# Nanobody interface with a Porphyromonas DUF4248 domain-containing protein

Target sequence: MSQSTQDESYLFLVRAYGVQELAVRYFPDVLPASATRHLTRLICGDGELLNQLTQIGYKRGCRIYTPAMVHLIVRYLGLPQHYIFAED

Starting nanobody: EVQLVESGGGLVKPGGSLRLSCAASGFASDLGDMAWFRQAPGKEREFVSKIKSRGITYYADSVKGRFTISRDNAKNSLYLQMNSLRAEDTAVYYCARANITPTVVEVIWGQGTLVTVSS

Modelled complex:
Amino acid sequence: MSQSTQDESYLFLVRAYGVQELAVRYFPDVLPASATRHLTRLICGDGELLNQLTQIGYKRGCRIYTPAMVHLIVRYLGLPQHYIFAED
Amino acid sequence: EVQLVESGGGLVKPGGSLRLSCAASGFASDLGDMAWFRQAPGKEREFVSKIKSRGITYYADSVKGRFTISRDNAKNSLYLQMNSLRAEDTAVYYCARANITPTVVEVIWGQGTLVTVSS
Repeated sequence: MSQSTQDESYLFLVRAYGVQELAVRYFPDVLPASATRHLTRLICGDGELLNQLTQIGYKRGCRIYTPAMVHLIVRYLGLPQHYIFAED
Repeated sequence: EVQLVESGGGLVKPGGSLRLSCAASGFASDLGDMAWFRQAPGKEREFVSKIKSRGITYYADSVKGRFTISRDNAKNSLYLQMNSLRAEDTAVYYCARANITPTVVEVIWGQGTLVTVSS
């Protein structure tokens, strides 16, 4: 009903996410496997992000992003595409 | 405390230009997404433009080619250069920014600045 700071500003929790779980948040309009490929491409295409993630244990093929990894991903790539500015 | 303060609104004739500013303070990170939205009288708030943490910009179709979003990290400020203004651009313009902490991301909104495009 109201768009008060309900959810307290559309809170996105910085916690562990499955790789596919996070990817579908970034790309909700495609199949989950496609979303995973797209998010992985964004991560691997950002050299600074990839370097920082690697320093804290990221490896291609992991099934889970740790909270620290999620924090980095969101800092560098921004929030999921429609998360902050979704109307629904 | 986390704050966004918009400025630069005013009255301008069609075809004119304005530059909006949004000063940010108290944010946990300098890398959050930032955006401009607007709300015309009697209408729902609508997306105008955003700039992602890494500098990629997006624009609503209605403003492409006329508006330019930019940021100055040294001044913690977001800008919207508005050219070729039209009557339908009349609205209250709001600044929004992600506040990214180690445990949560939240969106912070400013109070708005009024832009009136009128003969």

The site on this DUF4248 protein comprised a strand around Phe12, a helix carrying His71 to Leu77, and the following loop, including Leu79, Ile84 and Phe85. The nanobody's CDR3 paired with the strand, while CDR1, CDR2 and the framework met the helix and loop. All structures and outcomes here were computed, not measured. Numbering is sequential along each chain, and all changes were in the binder.

## The helix and adjoining loop

Trial 1, p.Asp33Leu/p.Lys52Ser, lowered predicted affinity. Binder Asp33 and Lys52 had both hydrogen-bonded to the backbone of target Leu79, and Lys52 to that of Leu77 too. The variant had no reliable pose, perhaps because leucine's side chain cannot hydrogen-bond and serine has little reach.

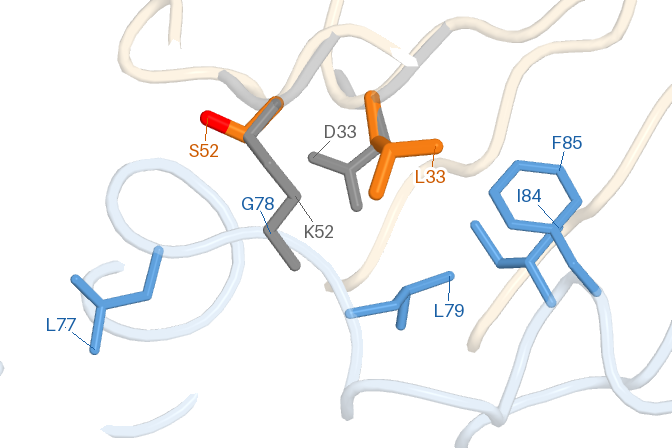
p.Asp33Leu/p.Lys52Ser laid onto the earlier pose near target Leu77 to Leu79, with old side chains gray, new ones orange and target residues blue. Only one of the repeated predictions is pictured each time, with dashes for its possible hydrogen bonds; the text goes by what most predictions agree on, which may be fewer bonds.

In trial 2, p.Arg54Tyr/p.Thr101Gln was less likely to bind, by the model. Binder Arg54 had formed a salt bridge with target Asp46 and rested on Tyr76, whereas binder Thr101 hardly made contact. No clear pose emerged; losing the charge pair may have contributed.

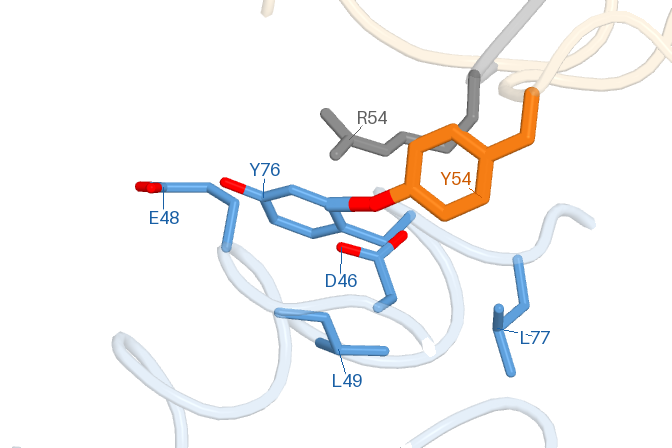
p.Arg54Tyr near target Asp46 and Tyr76.

Trial 3, p.Arg54Leu/p.Ile100Leu, also gave lower predicted affinity. It removed the same charge and reshaped binder residue 100, which had lain against target Val74 and Arg75. With placement uncertain, either change could have been responsible.

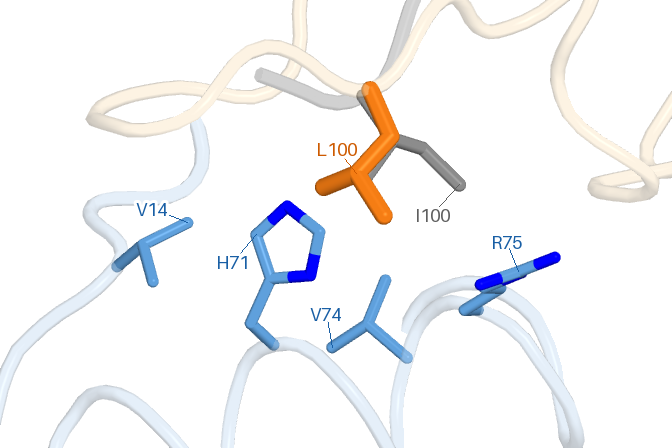
p.Ile100Leu beside target Val74 and Arg75.

With p.Ser53Val/p.Glu106Arg in trial 4, predicted affinity was higher, and this became the working design. Binder residue 53 exchanged a hydrogen bond to target Arg75's backbone for packing against Tyr76 and Gly78. Binder Arg106 settled on target Leu11, where glutamate had only grazed Leu11 and Glu8. Added nonpolar contact or relief of repulsion from target Glu8 could explain the gain, although several other contacts also rearranged.

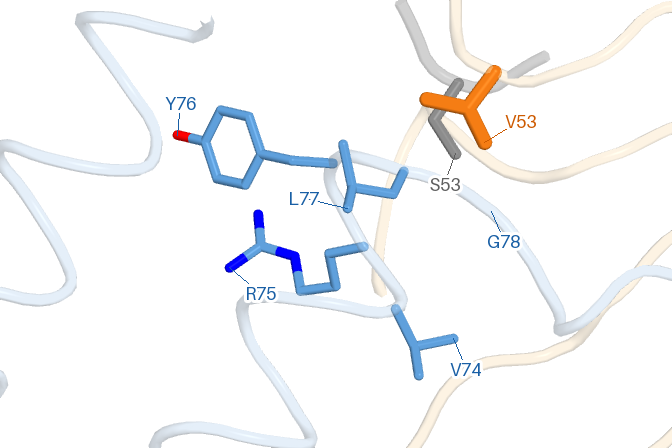
p.Ser53Val beside target Arg75, Tyr76 and Gly78.

## The strand and the surface around Leu79

Trial 5, p.Arg54Ser/p.Pro102Glu/p.Val104Ile/p.Ile108Val, was far less likely to bind than the working design, by the model. Binder Arg54 had contacted target Leu77, and binder Pro102 target His71. Replacing the rigid proline may have loosened CDR3, but there was no dependable pose and no change was isolated.

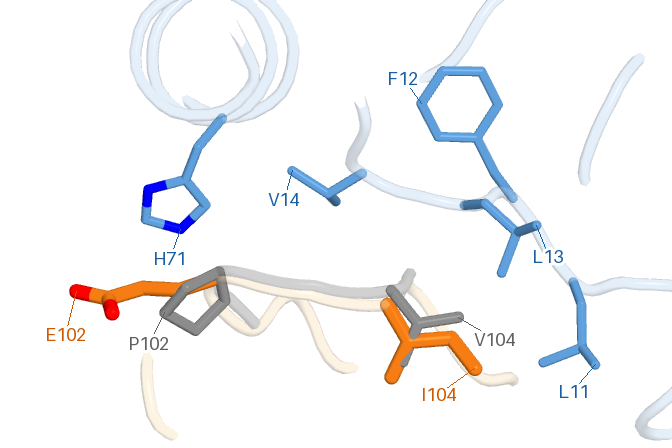
p.Pro102Glu/p.Val104Ile near target His71 and Leu11 to Val14.

Predicted affinity fell sharply with trial 6, p.Asp33Trp/p.Met34Ile. Binder Asp33 had fitted against target Gly78 and Phe85 while bonding to Leu79's backbone. The complex was left unresolved, and tryptophan was plausibly too bulky for that niche.

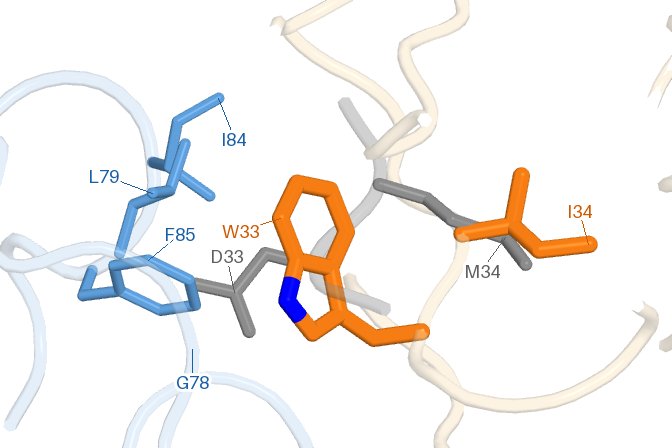
p.Asp33Trp/p.Met34Ile near target Gly78, Leu79 and Phe85.

Trial 7, p.Leu31Tyr/p.Val53Ser/p.Asn99Glu/p.Val104Ser, had much lower predicted affinity. Of these binder positions, only Val53 had packed firmly, against target Tyr76 and Gly78. Serine presumably gave up that packing, though four changes and an unsettled pose left the cause open.

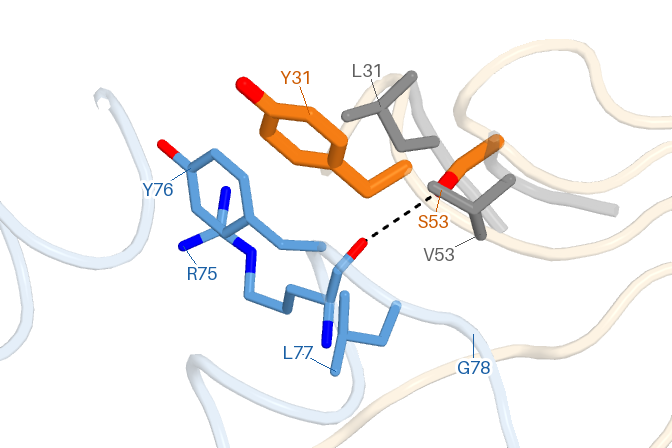
p.Leu31Tyr/p.Val53Ser near target Arg75 to Gly78.

In trial 8, p.Thr101Asn/p.Val105Leu made binding far less likely, by the model. Binder Val105 had paired backbones with target Phe12 and nestled against Phe12 and Leu79. Valine's branching close to the backbone favors strands, so leucine may have suited this pairing less well; no trustworthy pose was available to check.

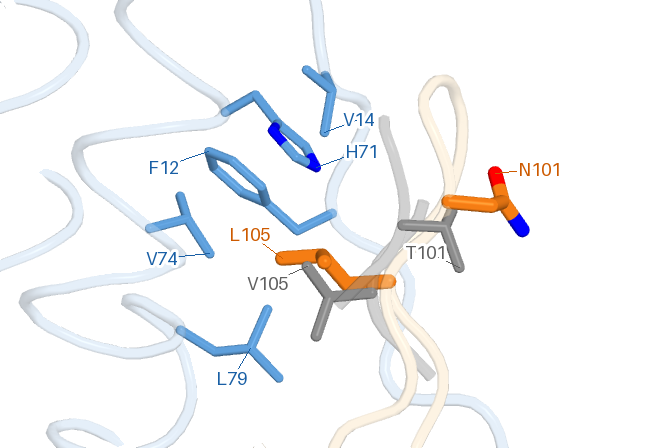
p.Thr101Asn/p.Val105Leu near target Phe12, His71 and Leu79.

Trial 9, p.Asp33Gln/p.Lys52Arg/p.Val53Ser/p.Ile56Ser, greatly lowered predicted affinity. Binder Asp33 and Lys52 had held target Leu79's backbone, with Lys52 also forming a salt bridge to target Glu87. The variant could not be placed reliably. Longer polar side chains may have misaligned those bonds, compounding the loss of binder Val53.

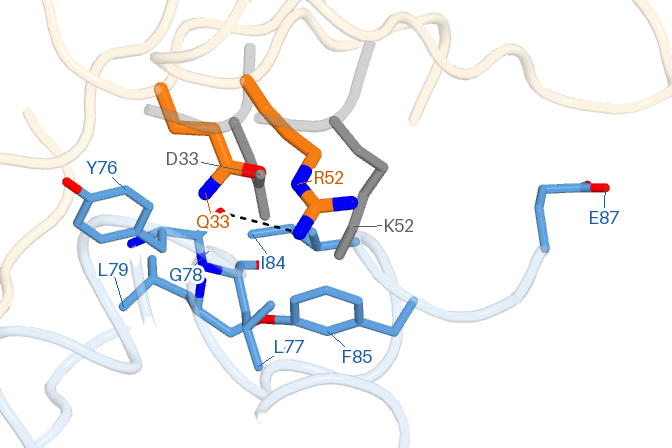
p.Asp33Gln/p.Lys52Arg near target Leu79 and Glu87.

After p.Ile100Ala/p.Val105Trp in trial 10, predicted affinity was far lower. Alanine offered less surface to target Val74 and Arg75, and tryptophan may have overfilled the space by target Phe12 and Leu79. Both readings rest on the old contacts, since the new pose was uncertain.

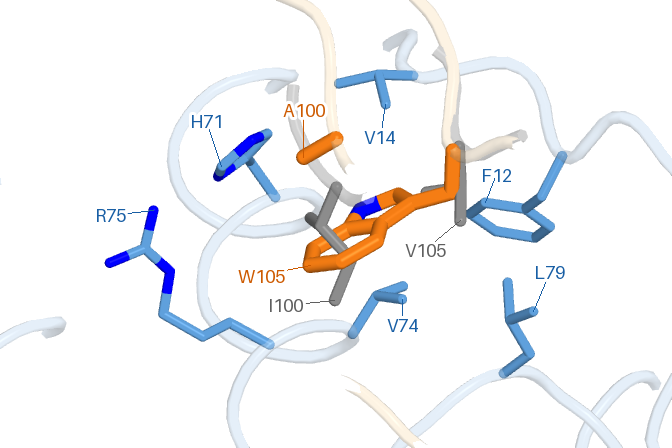
p.Ile100Ala/p.Val105Trp near target Phe12, Val74, Arg75 and Leu79.

Trial 11, p.Met34Gln/p.Val104Ser, was much less likely to bind, by the model. Binder Met34 had only brushed target Phe85, and binder Val104 the target strand, so contacts did not explain the result. No firm pose formed; serine possibly weakened CDR3's strand shape.

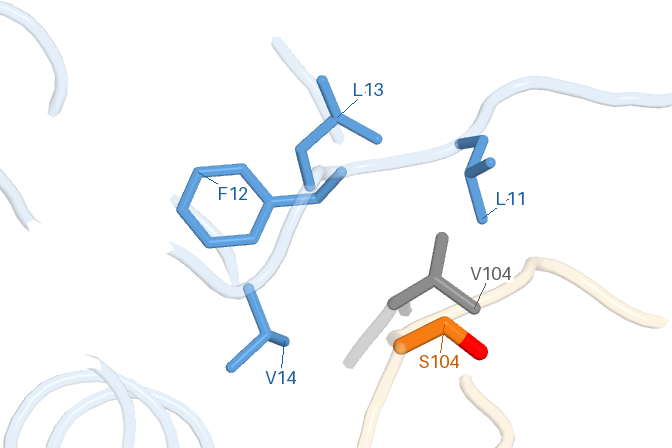
p.Val104Ser beside target Leu11 to Val14.

## Around Ile84, Phe85 and the N-terminal segment

In trial 12, p.Lys50His/p.Ala96Lys left predicted affinity about the same and was not kept. Binder residue 50 lost hydrogen bonds to the backbone of target Phe85 and Ala86 and a salt bridge to Glu87, leaning on target Ile84 instead. Binder residue 96 traded packing on target Phe85 for bonds to the Ile84 and Ala86 backbone, which may have compensated.

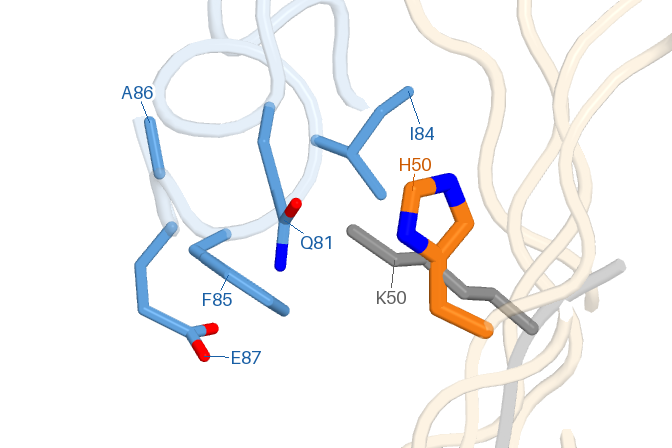
p.Lys50His beside target Ile84 to Glu87.

Trial 13, p.Ala98Phe/p.Thr101Leu/p.Thr103Val/p.Val105Ile, sent predicted affinity far lower. Binder Ala98 and Val105 had both touched target Leu79, and binder Thr103 had paired backbones with target Val14. No credible pose remained, and crowding around Leu79 was one possible cause.

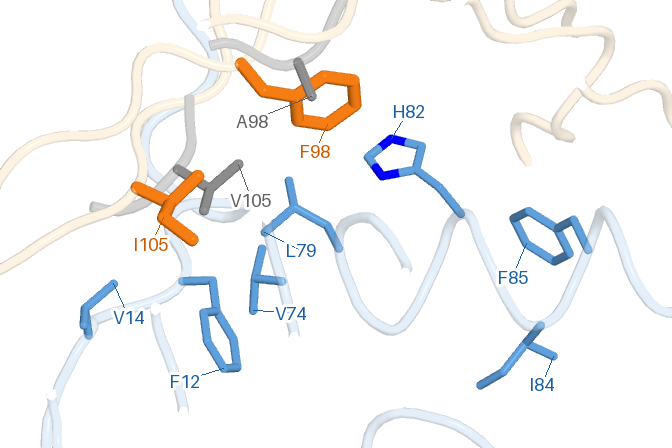
p.Ala98Phe/p.Val105Ile near target Phe12, Leu79 and Phe85.

With p.Ala98Ile/p.Val107His in trial 14, binding was again far less likely, by the model. Binder residue 98 grew beside target Leu79, while polar histidine replaced a valine that had lain on target Tyr10 and Ile84. The pose was indeterminate, and either change could have disrupted this nonpolar packing.

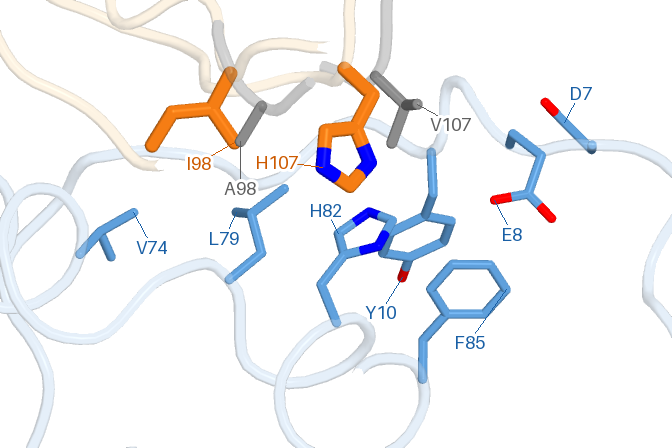
p.Ala98Ile/p.Val107His near target Tyr10, Leu79 and Phe85.

Trial 15, p.Gly32Ala/p.Met34Gln, raised predicted affinity, and both changes were carried forward. Before and after, binder residue 32 had no lasting contact and residue 34 merely skimmed target Phe85. Contacts did not explain the gain, though alanine may have stiffened CDR1. Tolerance of Gln34 here pointed to Ser104 as the likelier problem in trial 11.

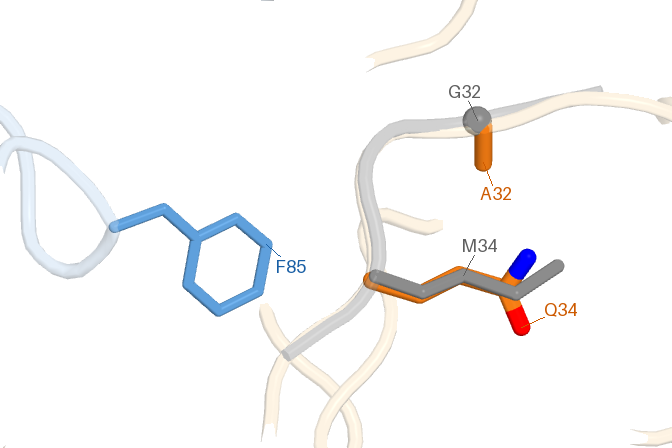
p.Gly32Ala/p.Met34Gln with target Phe85.

In trial 16, p.Leu31Phe/p.Asp33Gln had lower predicted affinity than the new working design. Binder residue 31 still made no steady contact, and Gln33 kept aspartate's contacts with target Gly78, Leu79 and Phe85. However, the pose moved: the binder gained contacts with target Arg75, while CDR2 lost those with Leu77 and Gly78 and the bond from binder Lys52 to Leu79. Those losses may have outweighed the gains.

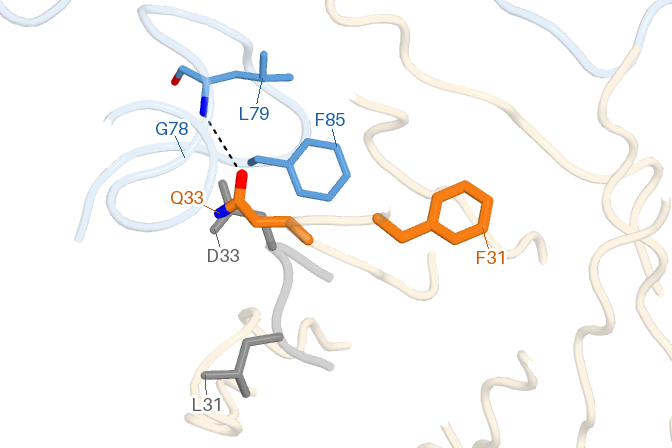
p.Leu31Phe/p.Asp33Gln with target Gly78, Leu79 and Phe85.

Trial 17, p.Lys50Tyr/p.Tyr58Phe/p.Tyr59Arg/p.Val107Ala, was more likely to bind, by the model, and became the working design. In a shifted pose, binder residue 50 left target Phe85 and Glu87 to bond with Tyr83's backbone and lie against Ile84. Binder residue 107 exchanged target Ser9 and Ile84 for Leu11 while keeping Phe85, which binder Trp109 now also reached. Binder residue 58 lost its contact with target Asp88, and residue 59 made no steady contact. The smaller alanine may have let the nonpolar surfaces repack, but no change was tested alone.

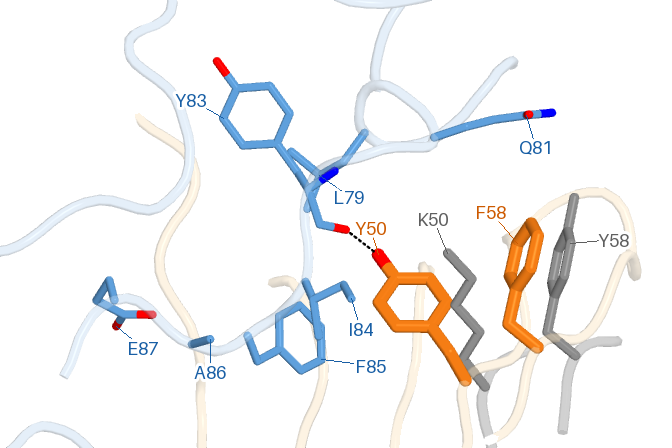
p.Lys50Tyr/p.Tyr58Phe near target Gln81, Tyr83, Ile84 and Phe85.

Trial 18, p.Ala28Thr/p.Tyr50Lys/p.Arg106Ser/p.Ala107Ile, lowered predicted affinity. Binder Arg106 had formed a salt bridge with target Glu8, bonded to Ser9's backbone and lain on Tyr10; serine engaged target Gln6 instead. Binder Lys50 returned to target Phe85, and binder Ile107 met target Asp7, Tyr10, Ile84 and Phe85. As the pose moved, binder Val105 lost its backbone pairing with target Leu11, and binder Trp109 left target Phe85. The new contacts apparently did not make up for these losses.

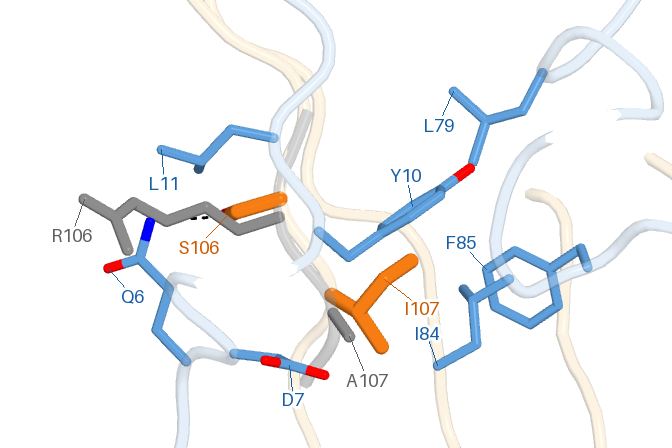
p.Arg106Ser/p.Ala107Ile near target Gln6, Asp7, Tyr10 and Phe85.

## The whole interface

The best design came from trial 17 and included the changes from trials 4 and 15. Its predicted affinity was far higher than the starting nanobody's, with moderate confidence in the modelled interface.

Final nanobody: EVQLVESGGGLVKPGGSLRLSCAASGFASDLADQAWFRQAPGKEREFVSYIKVRGITFRADSVKGRFTISRDNAKNSLYLQMNSLRAEDTAVYYCARANITPTVVRAIWGQGTLVTVSS

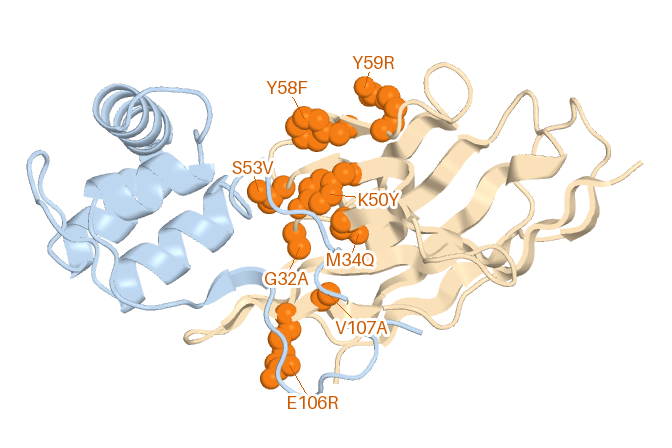
The final complex, with the target pale blue, the binder pale orange and side chains that differ from the start as orange spheres.

The predictions favored a CDR3 that paired with the target strand through binder Thr103 and Val105, with binder Ile100 and Pro102 giving nonpolar contact to the helix and Arg106 complementing target Glu8. At the helix end, they favored polar binder Asp33 and Lys52 for target Leu79's backbone, beside a compact nonpolar Val53 and a retained Arg54. Target Phe85 was best met by binder alanines at 35, 96, 98 and 107 and aromatic Phe37 and Trp109, with binder Tyr50 on target Ile84.

Because changes came in groups, single-position lessons remain inferences. The predictions argued against enlarging binder residues 33, 98 or 105, placing serine at 104, or removing the positive side chains at 52, 54 or 106.